Design review of a nanobody against a TonB C-terminal domain-containing protein

Target, a TonB C-terminal domain-containing protein from Chitinophagaceae, possibly one domain of it: MITLSSVTLAQKDTTIQSTADSIFQKVDLEAAFPGGNAGWRKYLENNLNAEVPAVNGARPRTYTVIIQFIVDTSGNLSDFKALTNHGFGMEQEVTRVIIKGPKWEPAIHNGRKVKAFRKQPVTFQVNRE

Starting nanobody (VHH): QVQLVESGGGSVQAGGSLRLSCAASGSTSGINIMGWYRQAPGKQRELVAAITRGGSAAYADFVKGRFTISRDNAKNTVYLQMNSLKPEDTAVYYCKARRGEFDGSFTGDDYWGQGTQVTVSS

Predicted structure:
């Protein structure tokens, strides 16, 4: 009598998590702006209009905007969604800056470029004038 | 230290146009936002428009469509083209420059011009 343990192979543990049709939420290396955090900060320094909330009447305080988007394997950006709703034009300004910027470096998962979500925070500080 | 000098103010009739200029001099490296504020007598100073080094402009609702801010980075100069002027646009207009670094938030030193008078007659 053959024991079932000798016949039962872990055959479909080769079930490959499909990367071709999926948009990854968690990855080994997230999609990144060219030059990493330093490149991102320099880009915002030159291109984010930090006066947008003030010109639209926002009260003095700190606001953190979070924009979600998809970065594909070629670095193209799509599917922009604001995850915050502070208003005063902030979400639109951060989205505009991201759209007008360069392609991003794709996310890496299991050594391969993958299509993945990216959540990017940007903080506005509104000061009294 | 940064010095800002405004020019181009004056008196016009309602419906007229003026072009304000603001030239920055001194230690202008790192100036990344320039803009215009205005203050009418007895009122708080209010932001009119601002522009980044990269050319992104923002406008207060009360001036949108009538005013255009622009910037010549080679000359460290910001302009405000004001069209279809109304008596309520009468104010002293101040140039502002922000030398800023982005280190979690956008902060830095602010520099102000001495202002130029704009008067719009009905």
């Amino acid at each position: 009598m053959i024991t079932l343990s000798s016949v039962t192979l872990a055959q479909k543990d080769t079930t490959i998590q499909s990367t071709a049709d999926s948009i990854f939420q968690k990855v080994d290396l997230e999609a990144a702006f060219p030059g990493g955090n330093a490149g991102w900060r320099k880009y915002l320094e030159n291109n984010l209009n930090a006066e947008v909330p003030a010109v639209n009447g926002a009260r003095p305080r700190t606001y953190t905007v979070i924009i979600q988007f998809i970065v594909d394997t070629s670095g193209n950006l799509s599917d922009f969604k604001a995850l915050t709703n502070h208003g005063f034009g902030m979400e639109q300004e951060v989205t505009r800056v991201i759209i007008k910027g360069p392609k991003w470096e794709p996310a890496i998962h299991n050594g391969r470029k993958v299509k993945a979500f990216r959540k990017q925070p940007v903080t506005f500080q509104v000061n009294r004038e | 230290q940064v010095q800002l000098v405004e020019s181009g103010g004056g008196s016009v009739q309602a419906g007229g146009s003026l072009r304000l200029s603001c030239a920055a001099s001194g230690s202008t490296s790192g100036i990344n936002i320039m803009g215009w504020y205005r203050q009418a007598p007895g009122k708080q100073r209010e932001l009119v428009a601002a522009i980044t080094r990269g050319g992104s402009a923002a406008y207060a609702d009360f001036v949108k469509g009538r005013f255009t801010i622009s910037r010549d980075n080679a000359k460290n100069t910001v302009y405000l083209q004001m069209n279809s002027l109304k008596p309520e646009d009468t104010a002293v207009y101040y140039c502002k420059a922000r030398r800023g670094e982005f280190d979690g938030s956008f902060t830095g030193d602010d520099y102000w011009g001495q202002g130029t008078q704009v008067t719009v007659s009905s």

The site centres on the target's helix-loop-helix stretch from Leu44 to Val55. The binder's CDR2 runs along target Asn46, Asn47 and Asn49, while CDR3 covers target Leu44 and Leu48 and meets the acidic Glu51 and Glu129. Numbering is sequential along each chain, with no antibody scheme. All structures and outcomes are computed, not measured: each substitution's effect is inferred from a predicted interface.

1. Changing binder Lys96 to Val ranks far lower than the starting design, which remains the running best. This CDR3 lysine forms salt bridges with target Glu51 and Glu129. Valine is short and uncharged, so lost charge pairing is a likely cause, though the design cannot be placed reliably on the target.

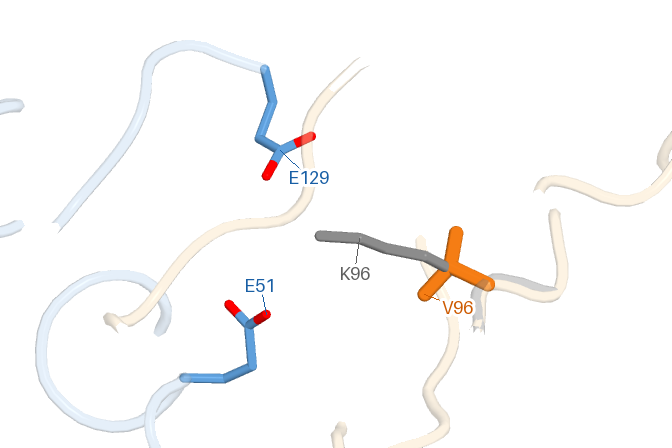
Lys96 to Val, laid onto the earlier pose, with the old side chain gray, the new one orange, and target Glu51 and Glu129 blue. In every panel, a dashed line is a polar contact in that particular model; the text goes by what most predictions agree on, which may be fewer bonds.

2. With Arg53 to Gln in CDR2, predicted affinity decreases, and the arginine stays. Both side chains only graze target Asn46, so the contacts do not explain the drop.

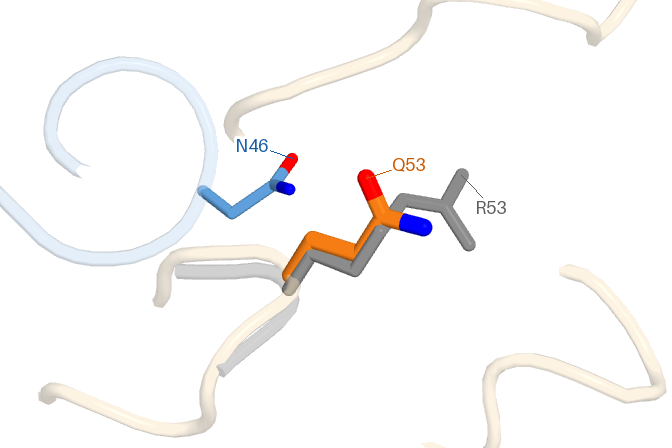
Arg53 to Gln beside target Asn46.

3. Ala58 to Val in CDR2 ranks about level with the running best and is not kept. Alanine rests against target Val52, and valine also reaches target Asn49, Glu51 and Val55. Among other shifts, binder Arg98 loses its salt bridges to target Glu51 and Glu129, which may cancel the added packing.

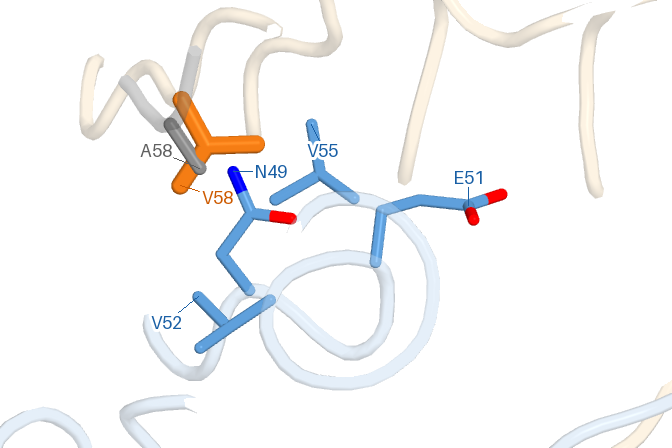
Ala58 to Val with target Asn49, Glu51, Val52 and Val55.

4. Ile33 to Pro in CDR1 comes with Ser105 to Arg in CDR3, and the modelled interface deteriorates. Proline only skims target Ala50 and Glu51, where isoleucine packs, and position 105 trades a hydrogen bond to target Gln125 for contact with Thr123. Binder Arg98 also loses its salt bridges. Either substitution could be responsible, and both are dropped.

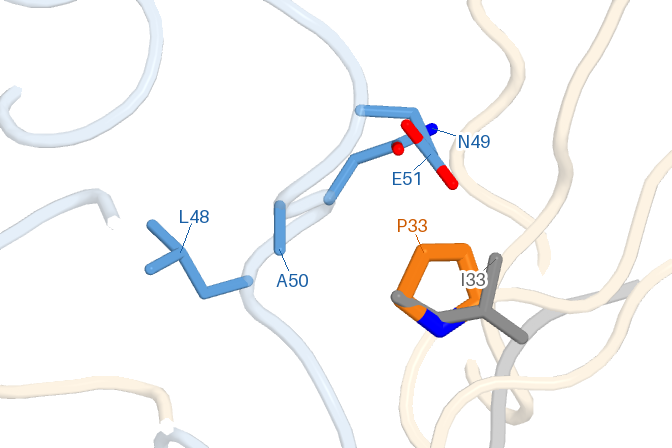
Ile33 to Pro near target Leu48, Asn49, Ala50 and Glu51.

5. Binder Ala50 to Arg together with Phe102 to His ranks far lower and is discarded. In the running best, the alanine makes a backbone hydrogen bond with target Asn49 and lies against Glu51, while the phenylalanine covers target Leu44, Glu45 and Leu48. No dependable pose emerges. Arginine may crowd a tight spot, or the more polar histidine may suit the leucines poorly.

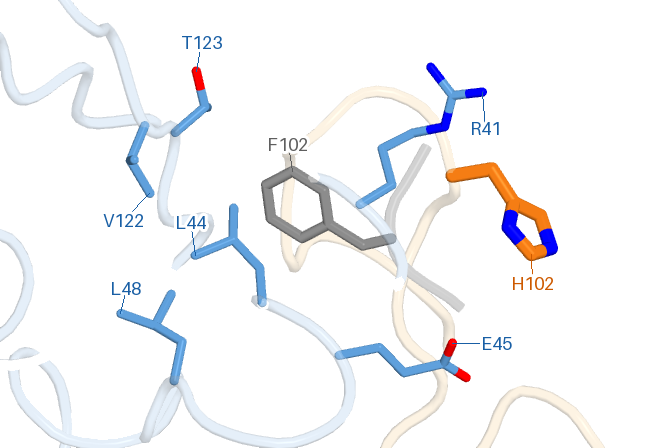
Phe102 to His with target residues including Leu44, Glu45 and Leu48.

6. Gly100 to Ile with Phe106 to Leu, both in CDR3, leaves predicted affinity essentially unchanged, and neither is kept. Isoleucine brushes target Glu45 and Ala50, where glycine has no steady partner. Position 106 moves its faint contact from target Ala50 to Thr123 and Gln125. Binder Ala58 leaves target Val52 and binder Arg98 loses its bridge to target Glu129, perhaps offsetting any gain.

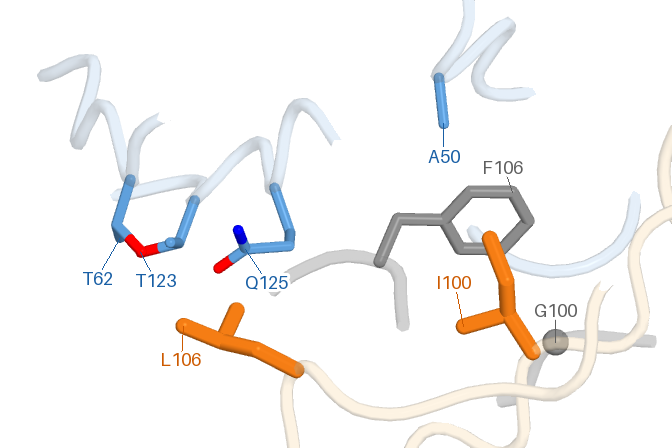
Gly100 to Ile and Phe106 to Leu, the old binder laid onto the new pose, near target Ala50, Thr123 and Gln125.

7. Gly100 to Leu ranks higher and becomes the running best. The leucine itself makes only light contact with target Glu45 and Ala50, but its neighbours gain: binder Asp103 forms a salt bridge with target Arg41, binder Ser105 meets target Thr123, and binder Phe106 settles on target Leu44. Replacing a flexible glycine may favor a better-fitting CDR3 shape, outweighing the same Ala58 and Arg98 losses seen in design 6.

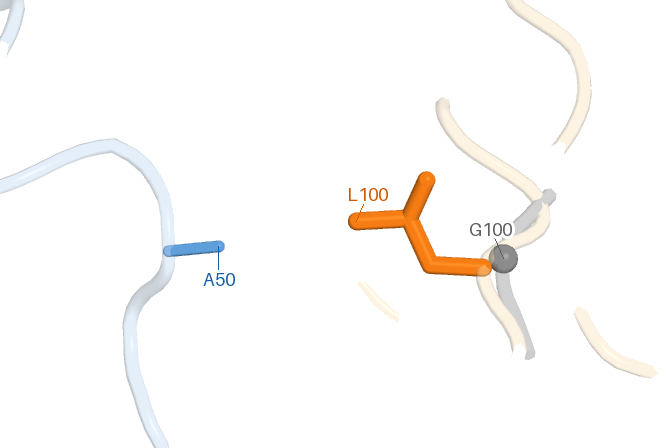
Gly100 to Leu beside target Ala50.

8. Predicted affinity decreases sharply with Thr52 to Asn, which is not kept. The CDR2 threonine sits against target Asn47 and Asn49, whereas the new design has no trustworthy placement. The longer amide side chain may not fit where the chains run so close.

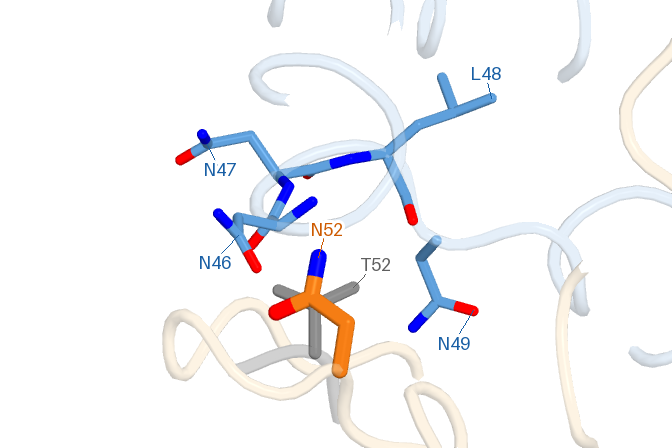
Thr52 to Asn with target Asn46, Asn47, Leu48 and Asn49.

9. The design carrying Ile51 to Leu and Phe106 to Asn ranks lower and is set aside. Position 51 hardly reaches target Asn49 either way. Phenylalanine lies across target Leu44, Glu45, Leu48 and Ala50, while asparagine only grazes target Thr123, Phe124 and Gln125, and the bridge to target Arg41 disappears. Lost hydrophobic cover seems the likelier cause, although this pair does not isolate it.

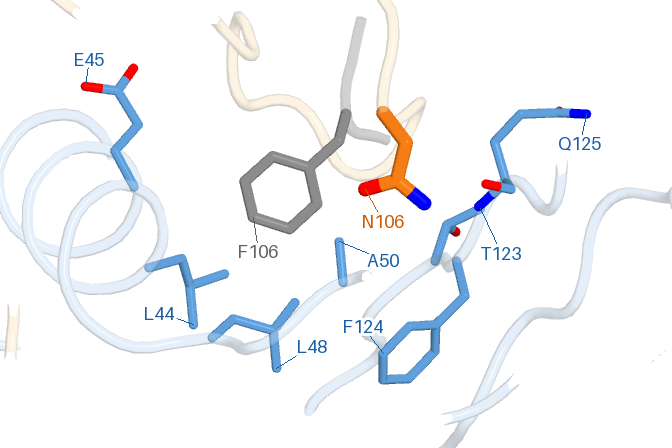
Phe106 to Asn with target residues including Leu44, Leu48, Thr123 and Gln125.

10. With Ser56 to Ala and Tyr59 to Ile in CDR2, the modelled interface improves, and both join the running best. Position 56 keeps its backbone hydrogen bond with target Asn49 but gives up its bond to Arg96, and position 59 stays marginal near target Val55. Binder Ala58 regains target Val52 as binder Thr52 leaves target Asn47. The loop may sit better, but neither substitution can be credited alone.

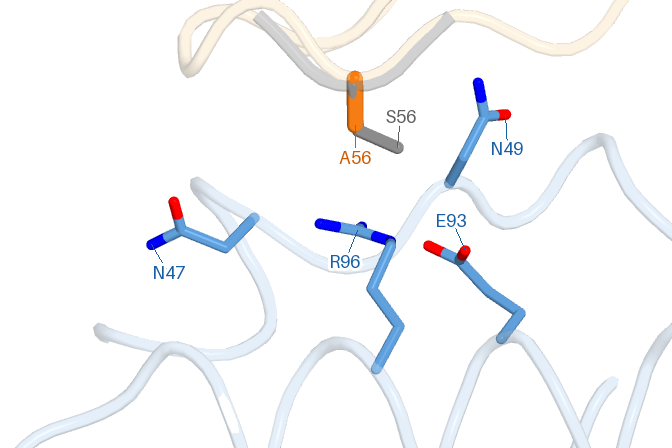
Ser56 to Ala with target Asn47, Asn49, Glu93 and Arg96.

11. Arg53 to Lys makes no appreciable difference to the ranking, so arginine remains. Each only brushes target Asn46. Since glutamine ranks lower in design 2, positive charge may matter here, though no salt bridge shows why.

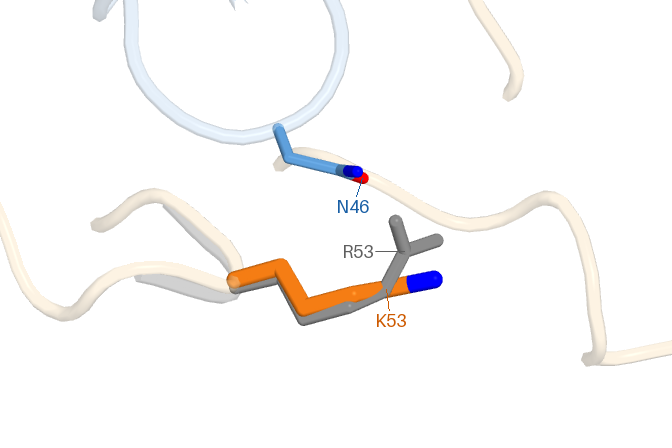
Arg53 to Lys beside target Asn46.

12. Ile33 to Phe with Arg98 to Tyr ranks far lower, and neither is carried forward. In the running best, the isoleucine contacts target Ala50 and the arginine forms a salt bridge with target Glu51. The new pose is too uncertain to read, leaving excess bulk at 33 and lost charge at 98 both plausible.

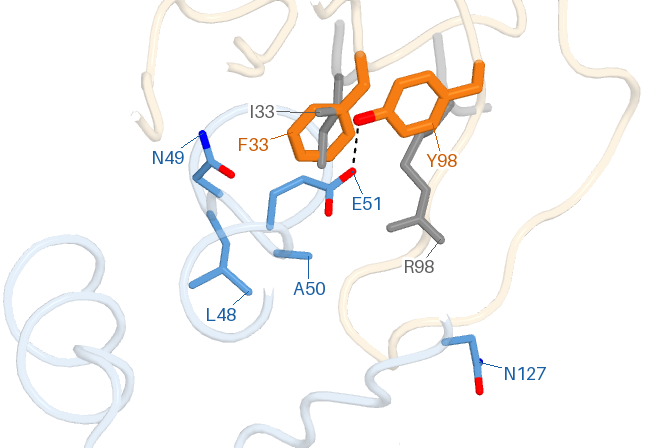
Ile33 to Phe and Arg98 to Tyr near target Asn49, Ala50, Glu51 and Asn127.

13. Predicted affinity increases with Thr52 to Ser, giving a new running best. Serine keeps the contact with target Asn49 and adds a hydrogen bond to the backbone of target Asn47. Binder Arg53 closes onto target Asn46, and binder Ile33 shifts from target Ala50 to Asn49. Shedding threonine's methyl probably lets the hydroxyl approach, consistent with the tight fit suggested by design 8.

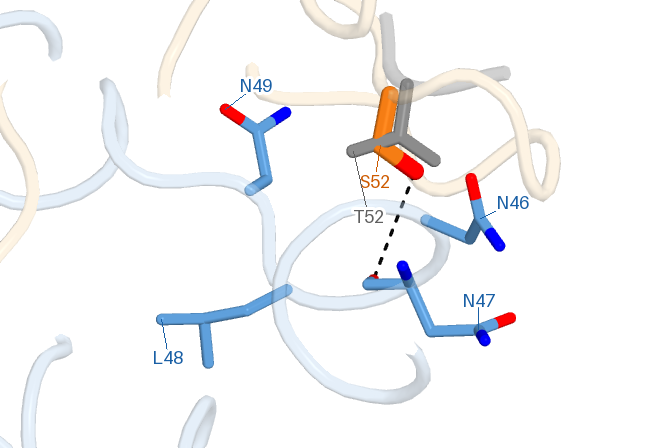
Thr52 to Ser with target Asn46, Asn47, Leu48 and Asn49.

14. Asp110 to Ser in CDR3 leaves the modelled interface much as it is and is not adopted. The aspartate lies near the like-charged target Glu129, while serine makes no lasting contact. That apparent repulsion seems to cost little.

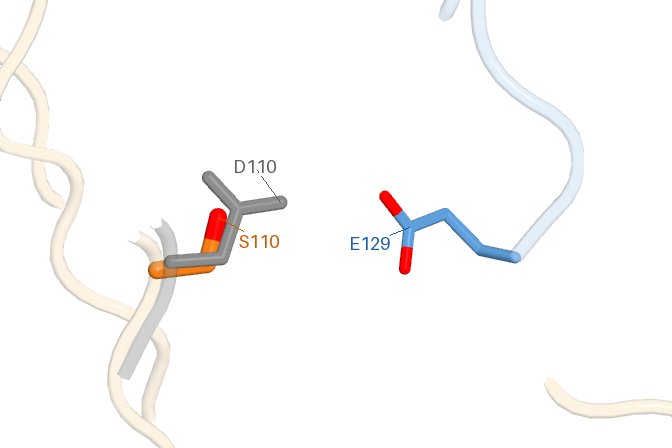
Asp110 to Ser near target Glu129.

15. With Ile33 to Ala, the modelled interface deteriorates severely, so isoleucine stays. Its packing against target Asn49 gives way to glancing contacts with Asn49 and Glu51. Binder Phe102 also loses its packing on target Leu44 and its backbone hydrogen bond with Glu45. New polar contacts from binder Asn32 and Lys96 do not compensate, suggesting that isoleucine's bulk helps seat the surrounding loops.

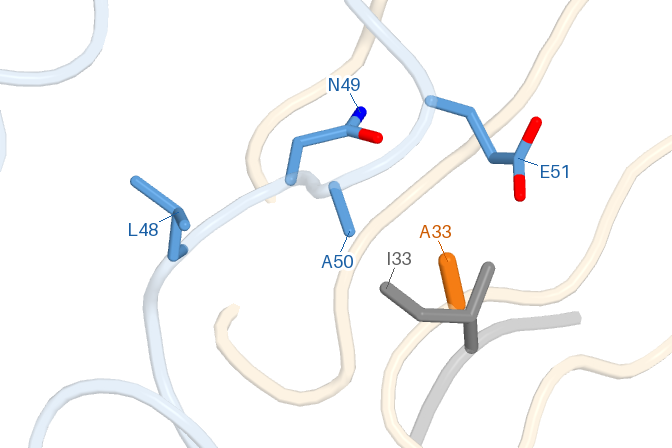
Ile33 to Ala near target Leu48, Asn49, Ala50 and Glu51.

16. Ala58 to His ranks far below the running best and is dropped. Alanine fits against target Val52 and Val55, and the histidine design finds no convincing placement. Given that valine is tolerated in design 3, this nonpolar patch probably cannot take a larger, polar ring.

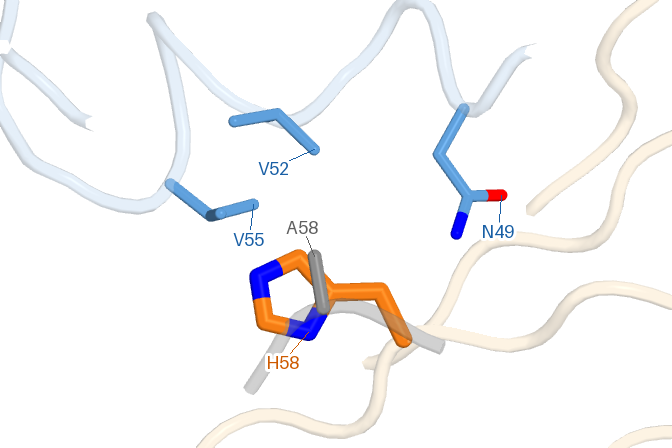
Ala58 to His with target Asn49, Val52 and Val55.

17. Predicted affinity holds roughly steady with Gly54 to Glu in CDR2, and glycine is retained. The backbone-to-backbone hydrogen bond with target Asn46 survives, and glutamate adds packing as well as salt bridges to target Arg96 and Lys100. However, binder Ser52 loses its bond to target Asn47, and binder Asn32 its packing on target Glu45. These losses, with the cost of desolvating charges, may balance the gains.

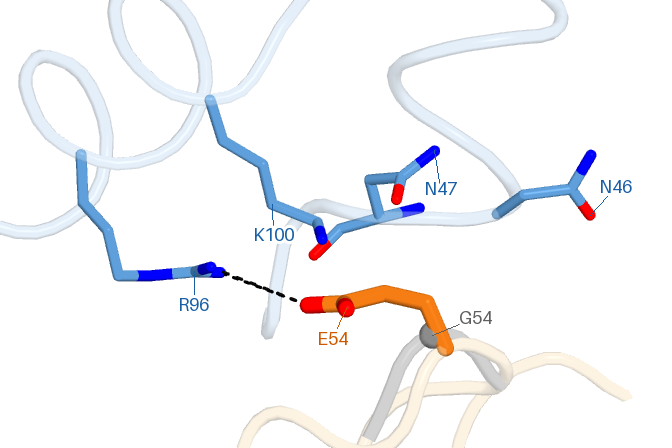
Gly54 to Glu with target Asn46, Asn47, Arg96 and Lys100.

18. Phe106 to Ile ranks lower and is not kept. The ring spans target Leu44, Glu45, Leu48 and Ala50, whereas isoleucine holds no stable contact, and binder Gly104 loses its backbone hydrogen bond with target Thr123. Hydrophobicity alone appears insufficient without the ring's reach. The neutral result with leucine in design 6 comes before phenylalanine occupies this patch.

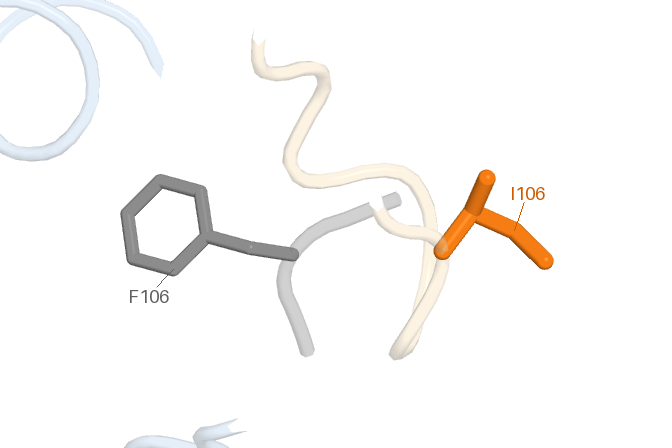
Phe106 to Ile, the old binder laid onto the new pose, with no target residue close enough to draw.

The best overall is design 13, which carries Thr52 to Ser, Ser56 to Ala, Tyr59 to Ile and Gly100 to Leu. It ranks far higher than the start, and its interface is predicted with confidence.

Final sequence: QVQLVESGGGSVQAGGSLRLSCAASGSTSGINIMGWYRQAPGKQRELVAAISRGGAAAIADFVKGRFTISRDNAKNTVYLQMNSLKPEDTAVYYCKARRLEFDGSFTGDDYWGQGTQVTVSS

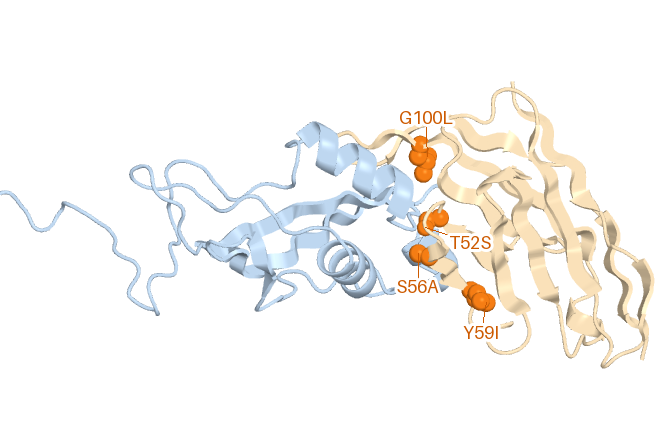
The whole final complex, target pale blue and binder pale orange, with side chains that differ from the start as orange spheres.

The predictions favor a binder whose CDR2 lies close along target Asn46 to Asn49, held by backbone hydrogen bonds from binder positions 50, 54 and 56. They prefer a small hydroxyl at binder 52, a positive side chain at 53, and a small nonpolar one at 58, facing target Val52 and Val55. Binder Ala56 and Ile59 are supported only as a pair. In CDR1, they favor isoleucine at 33, against target Asn49.

In CDR3, the predictions favor leucine at 100, with Phe102 and Phe106 covering the target's patch around Leu44 and Leu48, and with Lys96 and Arg98 answering target Glu129 and Glu51. The evidence for binder Phe102 and Arg98 rests on contacts and paired substitutions. The changes to avoid in the binder are asparagine at 52, histidine at 58, shrinking Ile33, removing the charge at 96 and giving up the ring at 106. Adding salt bridges at 54 or removing the like charge at 110 brings no predicted gain.